Nanobody mutations against the molybdopterin synthase sulfur carrier subunit

The target was the molybdopterin synthase sulfur carrier subunit from Pseudomonadota: MNHAVRILYFASLREHVGIAEEDLRIDAGTTVHHLLERLRARDSTWAQALGPSQRIMVSVNQELARPETPLGAGDEVAFFPPVTGG

The starting binder was a nanobody, numbered sequentially along its chain: EVQLVESGGGLVQPGGSLRLSCAASGFTLSSYWMSWVRQAPGKGLEWVAVILGNFGVTDYVDSVKGRFTISRDNAKKSLYLQMNSLRAEDTAVYYCARMSKGGSPFSGSFGVRGQGTLVTVSS

Folding the sequences together gives this model.
Amino acid sequence: MNHAVRILYFASLREHVGIAEEDLRIDAGTTVHHLLERLRARDSTWAQALGPSQRIMVSVNQELARPETPLGAGDEVAFFPPVTGG
Amino acid sequence: EVQLVESGGGLVQPGGSLRLSCAASGFTLSSYWMSWVRQAPGKGLEWVAVILGNFGVTDYVDSVKGRFTISRDNAKKSLYLQMNSLRAEDTAVYYCARMSKGGSPFSGSFGVRGQGTLVTVSS
Repeated sequence: MNHAVRILYFASLREHVGIAEEDLRIDAGTTVHHLLERLRARDSTWAQALGPSQRIMVSVNQELARPETPLGAGDEVAFFPPVTGG
Repeated sequence: EVQLVESGGGLVQPGGSLRLSCAASGFTLSSYWMSWVRQAPGKGLEWVAVILGNFGVTDYVDSVKGRFTISRDNAKKSLYLQMNSLRAEDTAVYYCARMSKGGSPFSGSFGVRGQGTLVTVSS
């Protein structure tokens, strides 16, 4: 059975990558860290937006997540900047 | 019981301002992602703005960016939409919505939605 997550991008991240949401297939055992690495590998825009020098907040099912947080089928993963400009 | 009740709509001239309010009851407002969505006559639902729970991050559809501001007051259990520089195309019924876990403000997946408040922008 294929596993998919729903990914949401907010604020400056949504503007930078040019999409607000997508569904993405993941392997069993995928963590937030693995997902970030996959997204960064897409092209230079994604590498810049989600790069290691960027402070990215991540939630899984609307709760703050850590790099090691495991992902399961049907999870909602959101990426957003840590502080809003107001 | 979880309830959302919108208010503050009305008739306003182009260029005018309105502040919409949403009274929330039966849940902790700051624990949920909250949205404003709207439905223009004869159209589908359009996401307008979102505020991300305890994170406080906000986002807006491009057509209202710089003119609308989503905010909340947790003590008053209220969500707000300040609408400035209103245009005729902003005419719609505006709904306050609580996002379900695993939902998306962009696709209109809501756990709870109010009955709406009408905003008419006309000279």

All structures, and all verdicts on whether a mutation helped or hurt binding, were computed rather than measured.

The first candidate, W33I+L52M, was predicted to fall far short of the starting design in binding. The binder's Trp33, in CDR1, had rested against target Phe10, Gln62 and Ala78, and Leu52, in CDR2, against target Phe10 and Phe80. No reliable binding arrangement emerged, possibly because isoleucine could not replace the broad face of an aromatic ring.

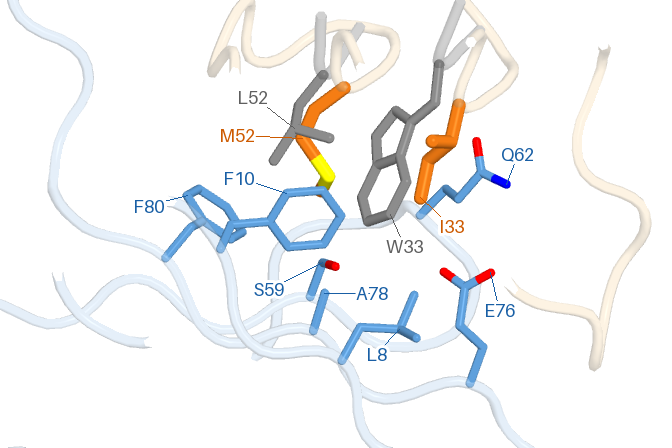
W33I+L52M near target Phe10, Gln62 and Phe80, with old side chains in gray, new ones in orange and target residues in blue. Each close-up shows one of several predicted models, with close polar atoms joined by dashes; the discussion ignores those that don't recur across predictions.

The W33Y+S100F candidate showed poorer predicted binding than the starting design. Tyr33 kept contact with target Phe10 and Gln62 and hydrogen-bonded to Ser59, but lost Ala78. In CDR3, the backbone hydrogen bonds from position 100 to target Gln62 and from Gly103 to target Glu76 disappeared, suggesting that the bulky Phe100 displaced the loop.

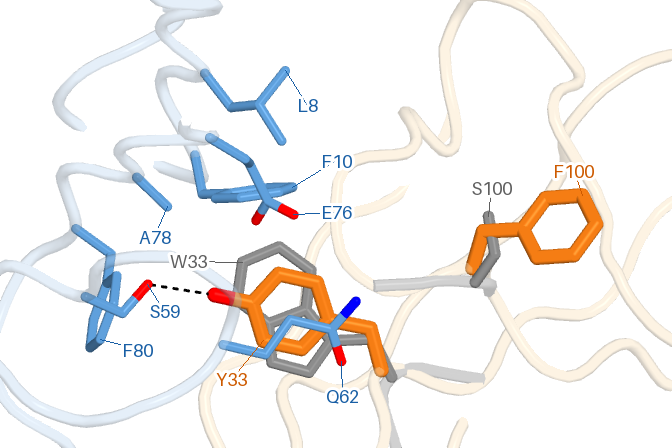
W33Y+S100F beside target Phe10, Ser59, Gln62 and Glu76.

For V50D+F55V, the prediction was a severe impairment. In CDR2, Val50 had touched target Phe10, while Phe55 had covered target Ser59, Leu64 and Phe80. The candidate could not be placed with confidence. Burying a charge beside a ring and shrinking a hydrophobic side chain were both plausible costs.

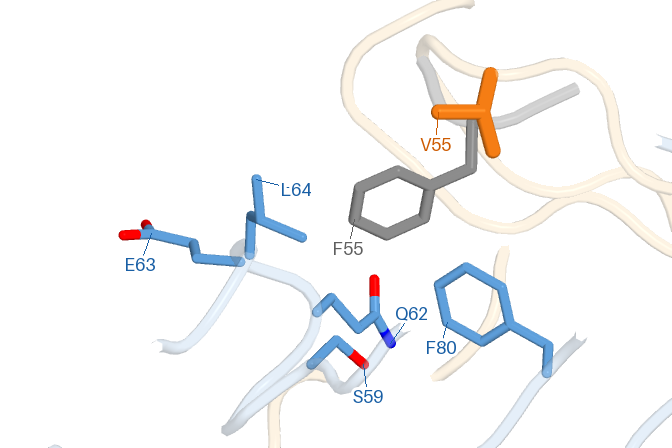
F55V, laid onto the earlier design's pose, near target Ser59, Leu64 and Phe80.

The D59E+F106L candidate was expected to bind far less avidly than the starting design. Asp59, in CDR2, had formed a salt bridge with target Arg14 and a hydrogen bond to the Ala11 backbone. Phe106, in CDR3, had lain against target Leu8, Phe10, Arg14, Ala20 and Glu21. No dependable complex was found, so preserving charge and hydrophobicity was apparently not enough when length and shape changed.

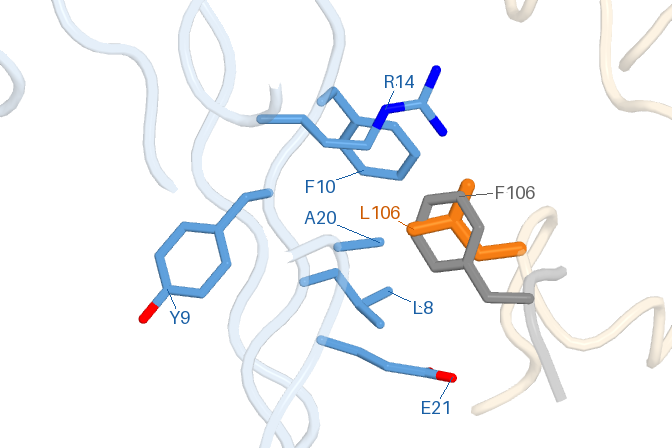
F106L among target Leu8, Phe10, Arg14, Ala20 and Glu21.

In modelled binding, N54I+M99V outperformed the starting design and became the best design so far. Position 54, in CDR2, had no stable target contact before or after, and position 99, in CDR3, only grazed target Gln62 either way. The binder's Trp33 gained contact with target Leu8 and Glu76, so the benefit may have been indirect.

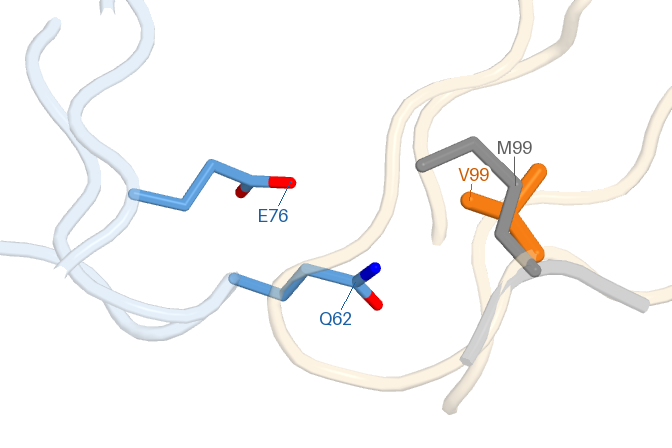
M99V near target Gln62 and Glu76.

The D59F+P105S candidate showed much poorer computed binding than the best design so far. Phenylalanine could not reproduce Asp59's bonds to target Arg14 and Ala11, and serine removed the rigid CDR3 proline that had leaned on target Phe10. Either loss might explain why no convincing complex emerged.

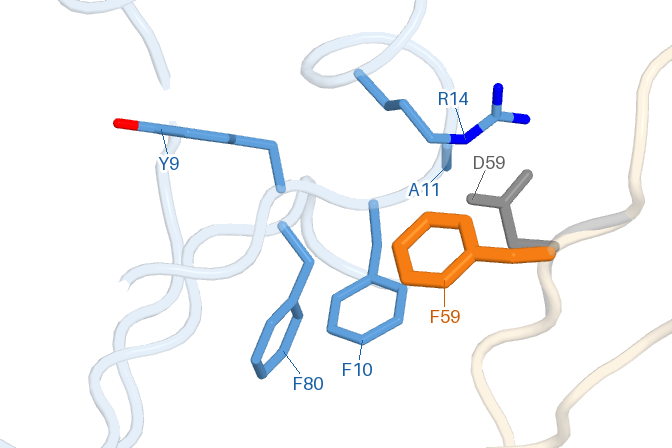
D59F, laid onto the earlier design's pose, near target Phe10, Ala11 and Arg14.

A large impairment was predicted for L52R+G103L. Its position on the target was left uncertain. Arginine brought a charge where Leu52 had met target Phe10 and Phe80, and leucine may have restricted the CDR3 backbone where Gly103 had hydrogen-bonded to target Glu76.

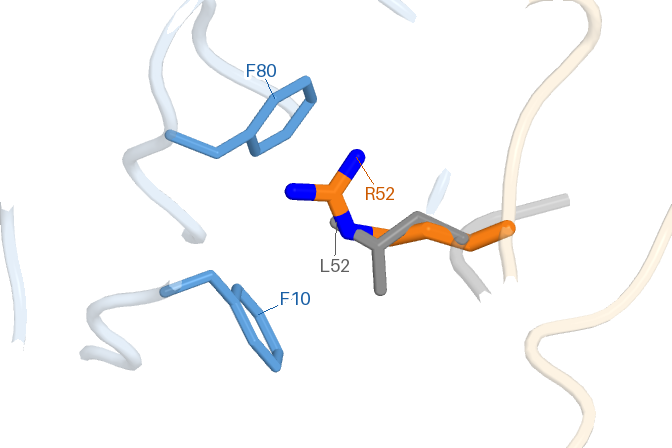
L52R, laid onto the earlier design's pose, beside target Phe10 and Phe80.

The D59Y+F106D candidate was expected to bind much less avidly than the best design so far. It removed an acidic partner of target Arg14 and put a carboxylate where Phe106 had covered target Leu8 and Phe10, probably a poor match for those hydrophobic side chains. No trustworthy placement was found.

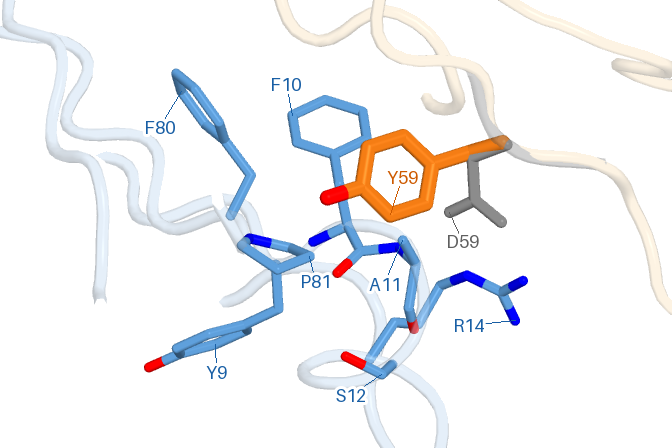
D59Y, laid onto the earlier design's pose, near target Phe10, Ala11 and Arg14.

Predicted binding of V99H+F106W fell far below that of the best design so far. His99, like valine, only brushed target Gln62. Trp106 gave up phenylalanine's close fit against target Leu8, Phe10, Arg14 and Ala20, merely skimming Leu8 and Glu21, and the binder's Trp33 and Gly103 lost target Glu76. The larger ring may not have fitted.

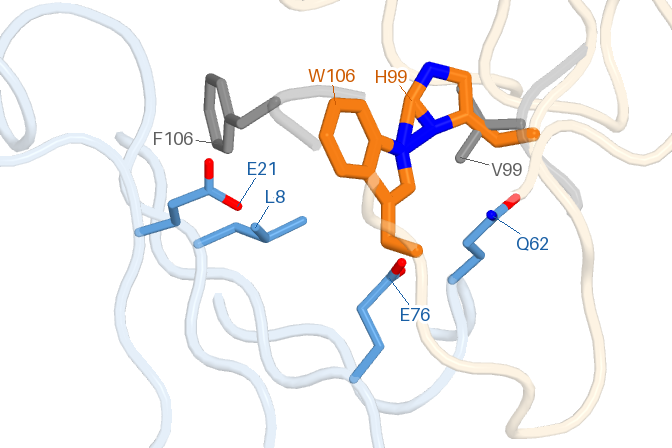
V99H+F106W, with the old binder laid onto the new pose, near target Leu8, Glu21, Gln62 and Glu76.

The W33M+G102S candidate showed far poorer modelled binding. Trp33 had spanned target Leu8, Phe10, Gln62, Glu76 and Ala78, whereas Gly102, in CDR3, had made only glancing contact with target Gln62 and Glu76. The missing ring seemed the likelier cause, though there was no reliable complex to inspect.

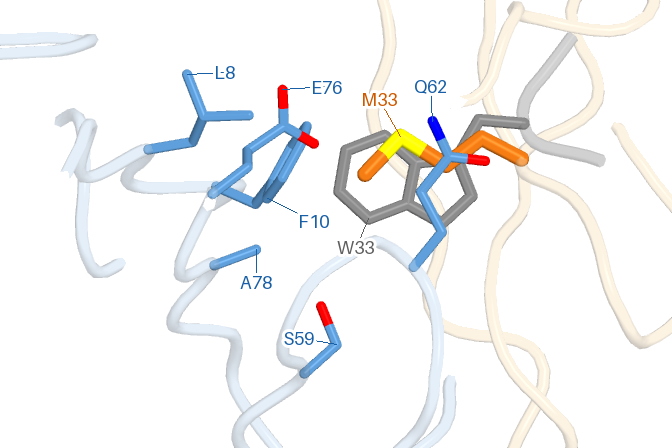
W33M among target Leu8, Phe10, Gln62, Glu76 and Ala78.

For W33F+K101R, the prediction was an improvement, and both mutations were carried forward. Phe33 retained target Phe10, Gln62 and Ala78 but not Leu8 or Glu76. In CDR3, Arg101 traded lysine's salt bridge with target Glu63 for hydrogen bonds to Gln62 and the Asn61 backbone. The backbones of binder Phe33 and Val99 also bonded to target Gln62, which may have outweighed the loss of binder Gly103's bond to target Glu76.

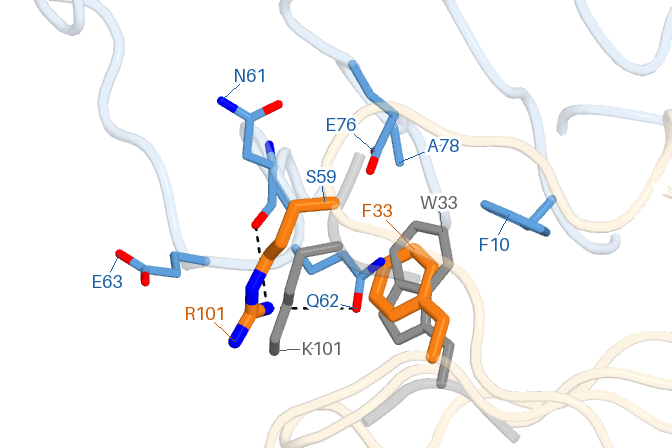
W33F+K101R beside target Phe10, Asn61, Gln62 and Glu63.

The F33L+L52F candidate was expected to bind far less avidly than the best design so far. Leu33 held only target Phe10, while Phe52 kept Phe10 and Phe80 and reached Ser59, Gln62 and Ala78. Binder positions 33, 99 and 100 lost their backbone hydrogen bonds to target Gln62. A ring at 52 apparently could not stand in for one at 33.

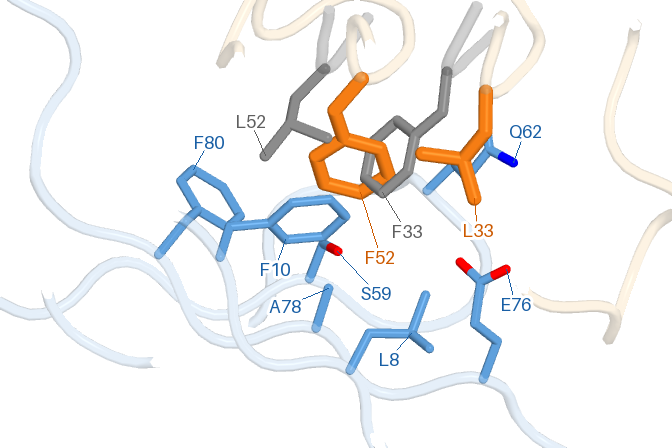
F33L+L52F near target Phe10, Ser59, Gln62, Ala78 and Phe80.

In computed binding, D59W+V99S greatly underperformed the best design so far. Tryptophan put a bulky, neutral ring where Asp59 had paired with target Arg14. Val99 had bonded to target Gln62 through its backbone, which serine could also do in principle, but the complex was too uncertain to tell.

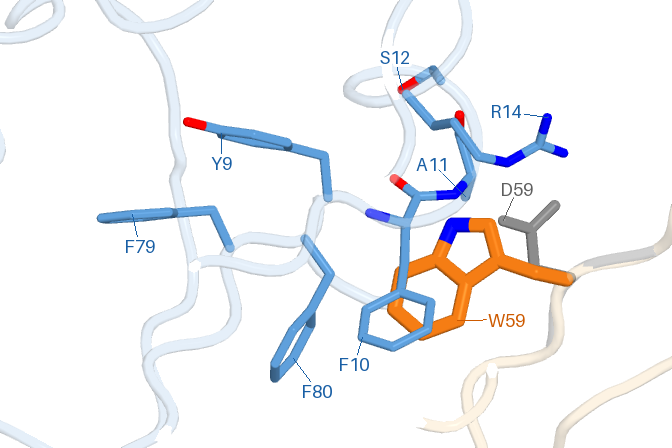
D59W, laid onto the earlier design's pose, near target Phe10, Ala11 and Arg14.

The F55L+T58H candidate showed much poorer predicted binding. Leu55 kept target Met57 and Phe80 but lost Ser59 and Leu64, suggesting that this patch needed the reach of a ring. Position 58, also in CDR2, stayed in faint contact with target Ala11.

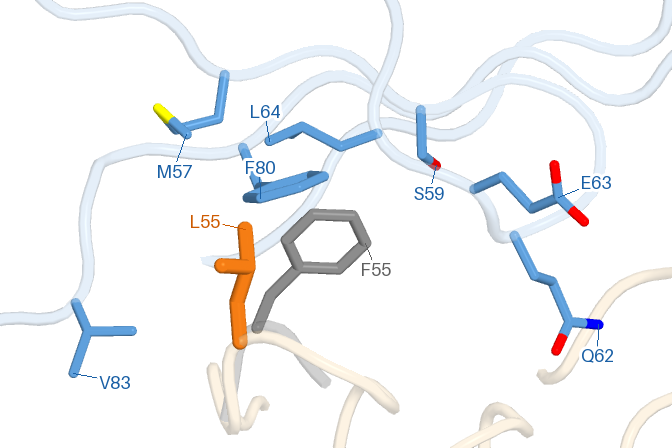
F55L beside target Met57, Ser59, Leu64 and Phe80.

An improvement was predicted for T58L+G111D, which became the best design so far. Leu58 only grazed target Ala11, as threonine had, and position 111, in CDR3, made no lasting target contact either way. The binder's Asp62 came near the like-charged target Glu15. These contacts did not explain the gain.

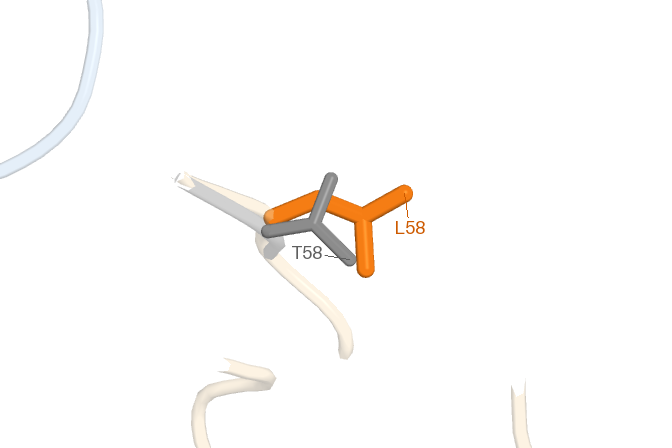
T58L, with no target residue close enough to be drawn.

The S104H+P105K candidate was expected to bind much less avidly than the best design so far. In CDR3, Ser104 had touched target Leu8 and hydrogen-bonded to Glu21, whereas His104 lay against target Arg6. Lys105 lost proline's contact with target Phe10 and scarcely reached Glu21. Binder Arg101 also lost its bond to target Gln62, and Phe106 its contact with target Arg14, as though the loop had shifted.

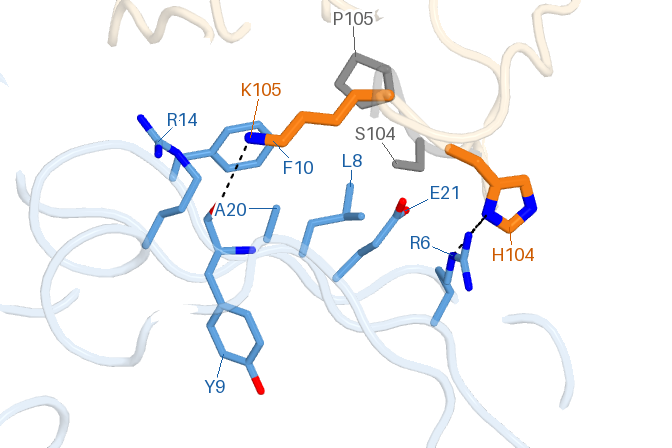
S104H+P105K near target Arg6, Leu8, Phe10 and Glu21.

Predicted binding of I54N+F106Y underperformed that of the best design so far. The restored Asn54, like isoleucine, had no stable target contact. Tyr106 gained a hydrogen bond to the target's Tyr9 backbone but lost Leu8. CDR2 seemed to shift as well: Leu58 replaced Leu52 against target Phe10 and Phe80, and Phe55 exchanged target Ser59 for Pro82. Either mutation could have been responsible.

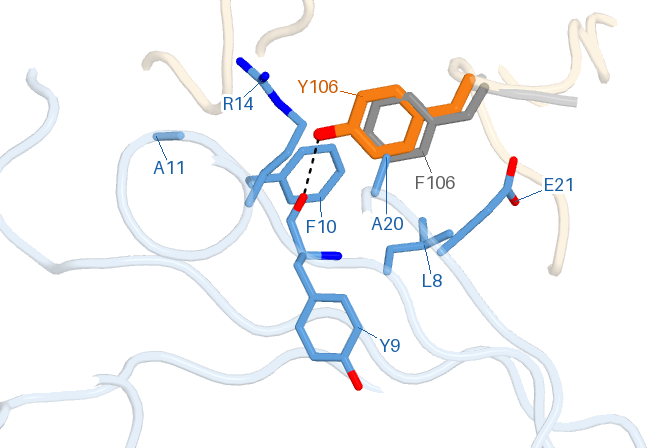
F106Y among target Leu8, Tyr9, Phe10 and Arg14.

The best design overall carried W33F+N54I+T58L+M99V+K101R+G111D, had a confidently modelled interface and was predicted to bind far better than the start: EVQLVESGGGLVQPGGSLRLSCAASGFTLSSYFMSWVRQAPGKGLEWVAVILGIFGVLDYVDSVKGRFTISRDNAKKSLYLQMNSLRAEDTAVYYCARVSRGGSPFSGSFDVRGQGTLVTVSS

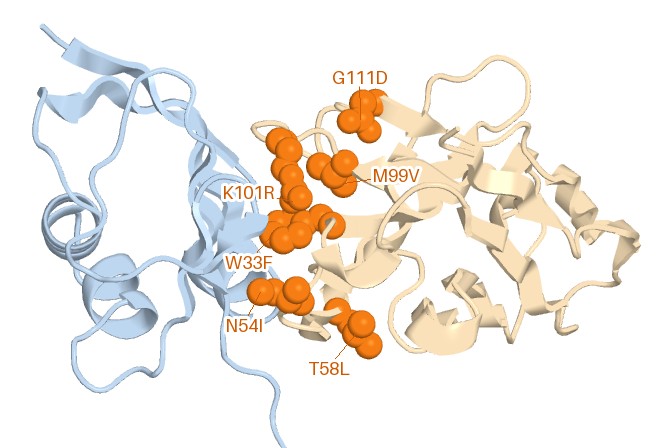
The final complex, with the target in pale blue, the binder in pale orange and side chains that differ from the start as orange spheres.

The predictions favored a binder that surrounded target Phe10 and Phe80 with hydrophobic side chains, supplied by Phe33, Val50, Leu52, Phe55, Val57, Pro105 and Phe106. Around these they favored matched polar partners: Asp59 and framework Asp62 for target Arg14, framework Lys65 for target Glu15, and the small Ser104 for target Glu21. Target Gln62 was held by Arg101 and by the binder's backbone at 33, 99 and 100.

Because mutations came in pairs, each positional preference remained an inference. The favored designs had phenylalanine or tryptophan at binder position 33, aspartate at 59 and phenylalanine at 55 and 106, with room for change at the peripheral positions 54, 58 and 111. The predictions argued against losing those rings, enlarging the one at 106, replacing Asp59 even with glutamate, putting charge at 50 or 52, and disturbing the glycines, serine and proline of CDR3 from 102 to 105.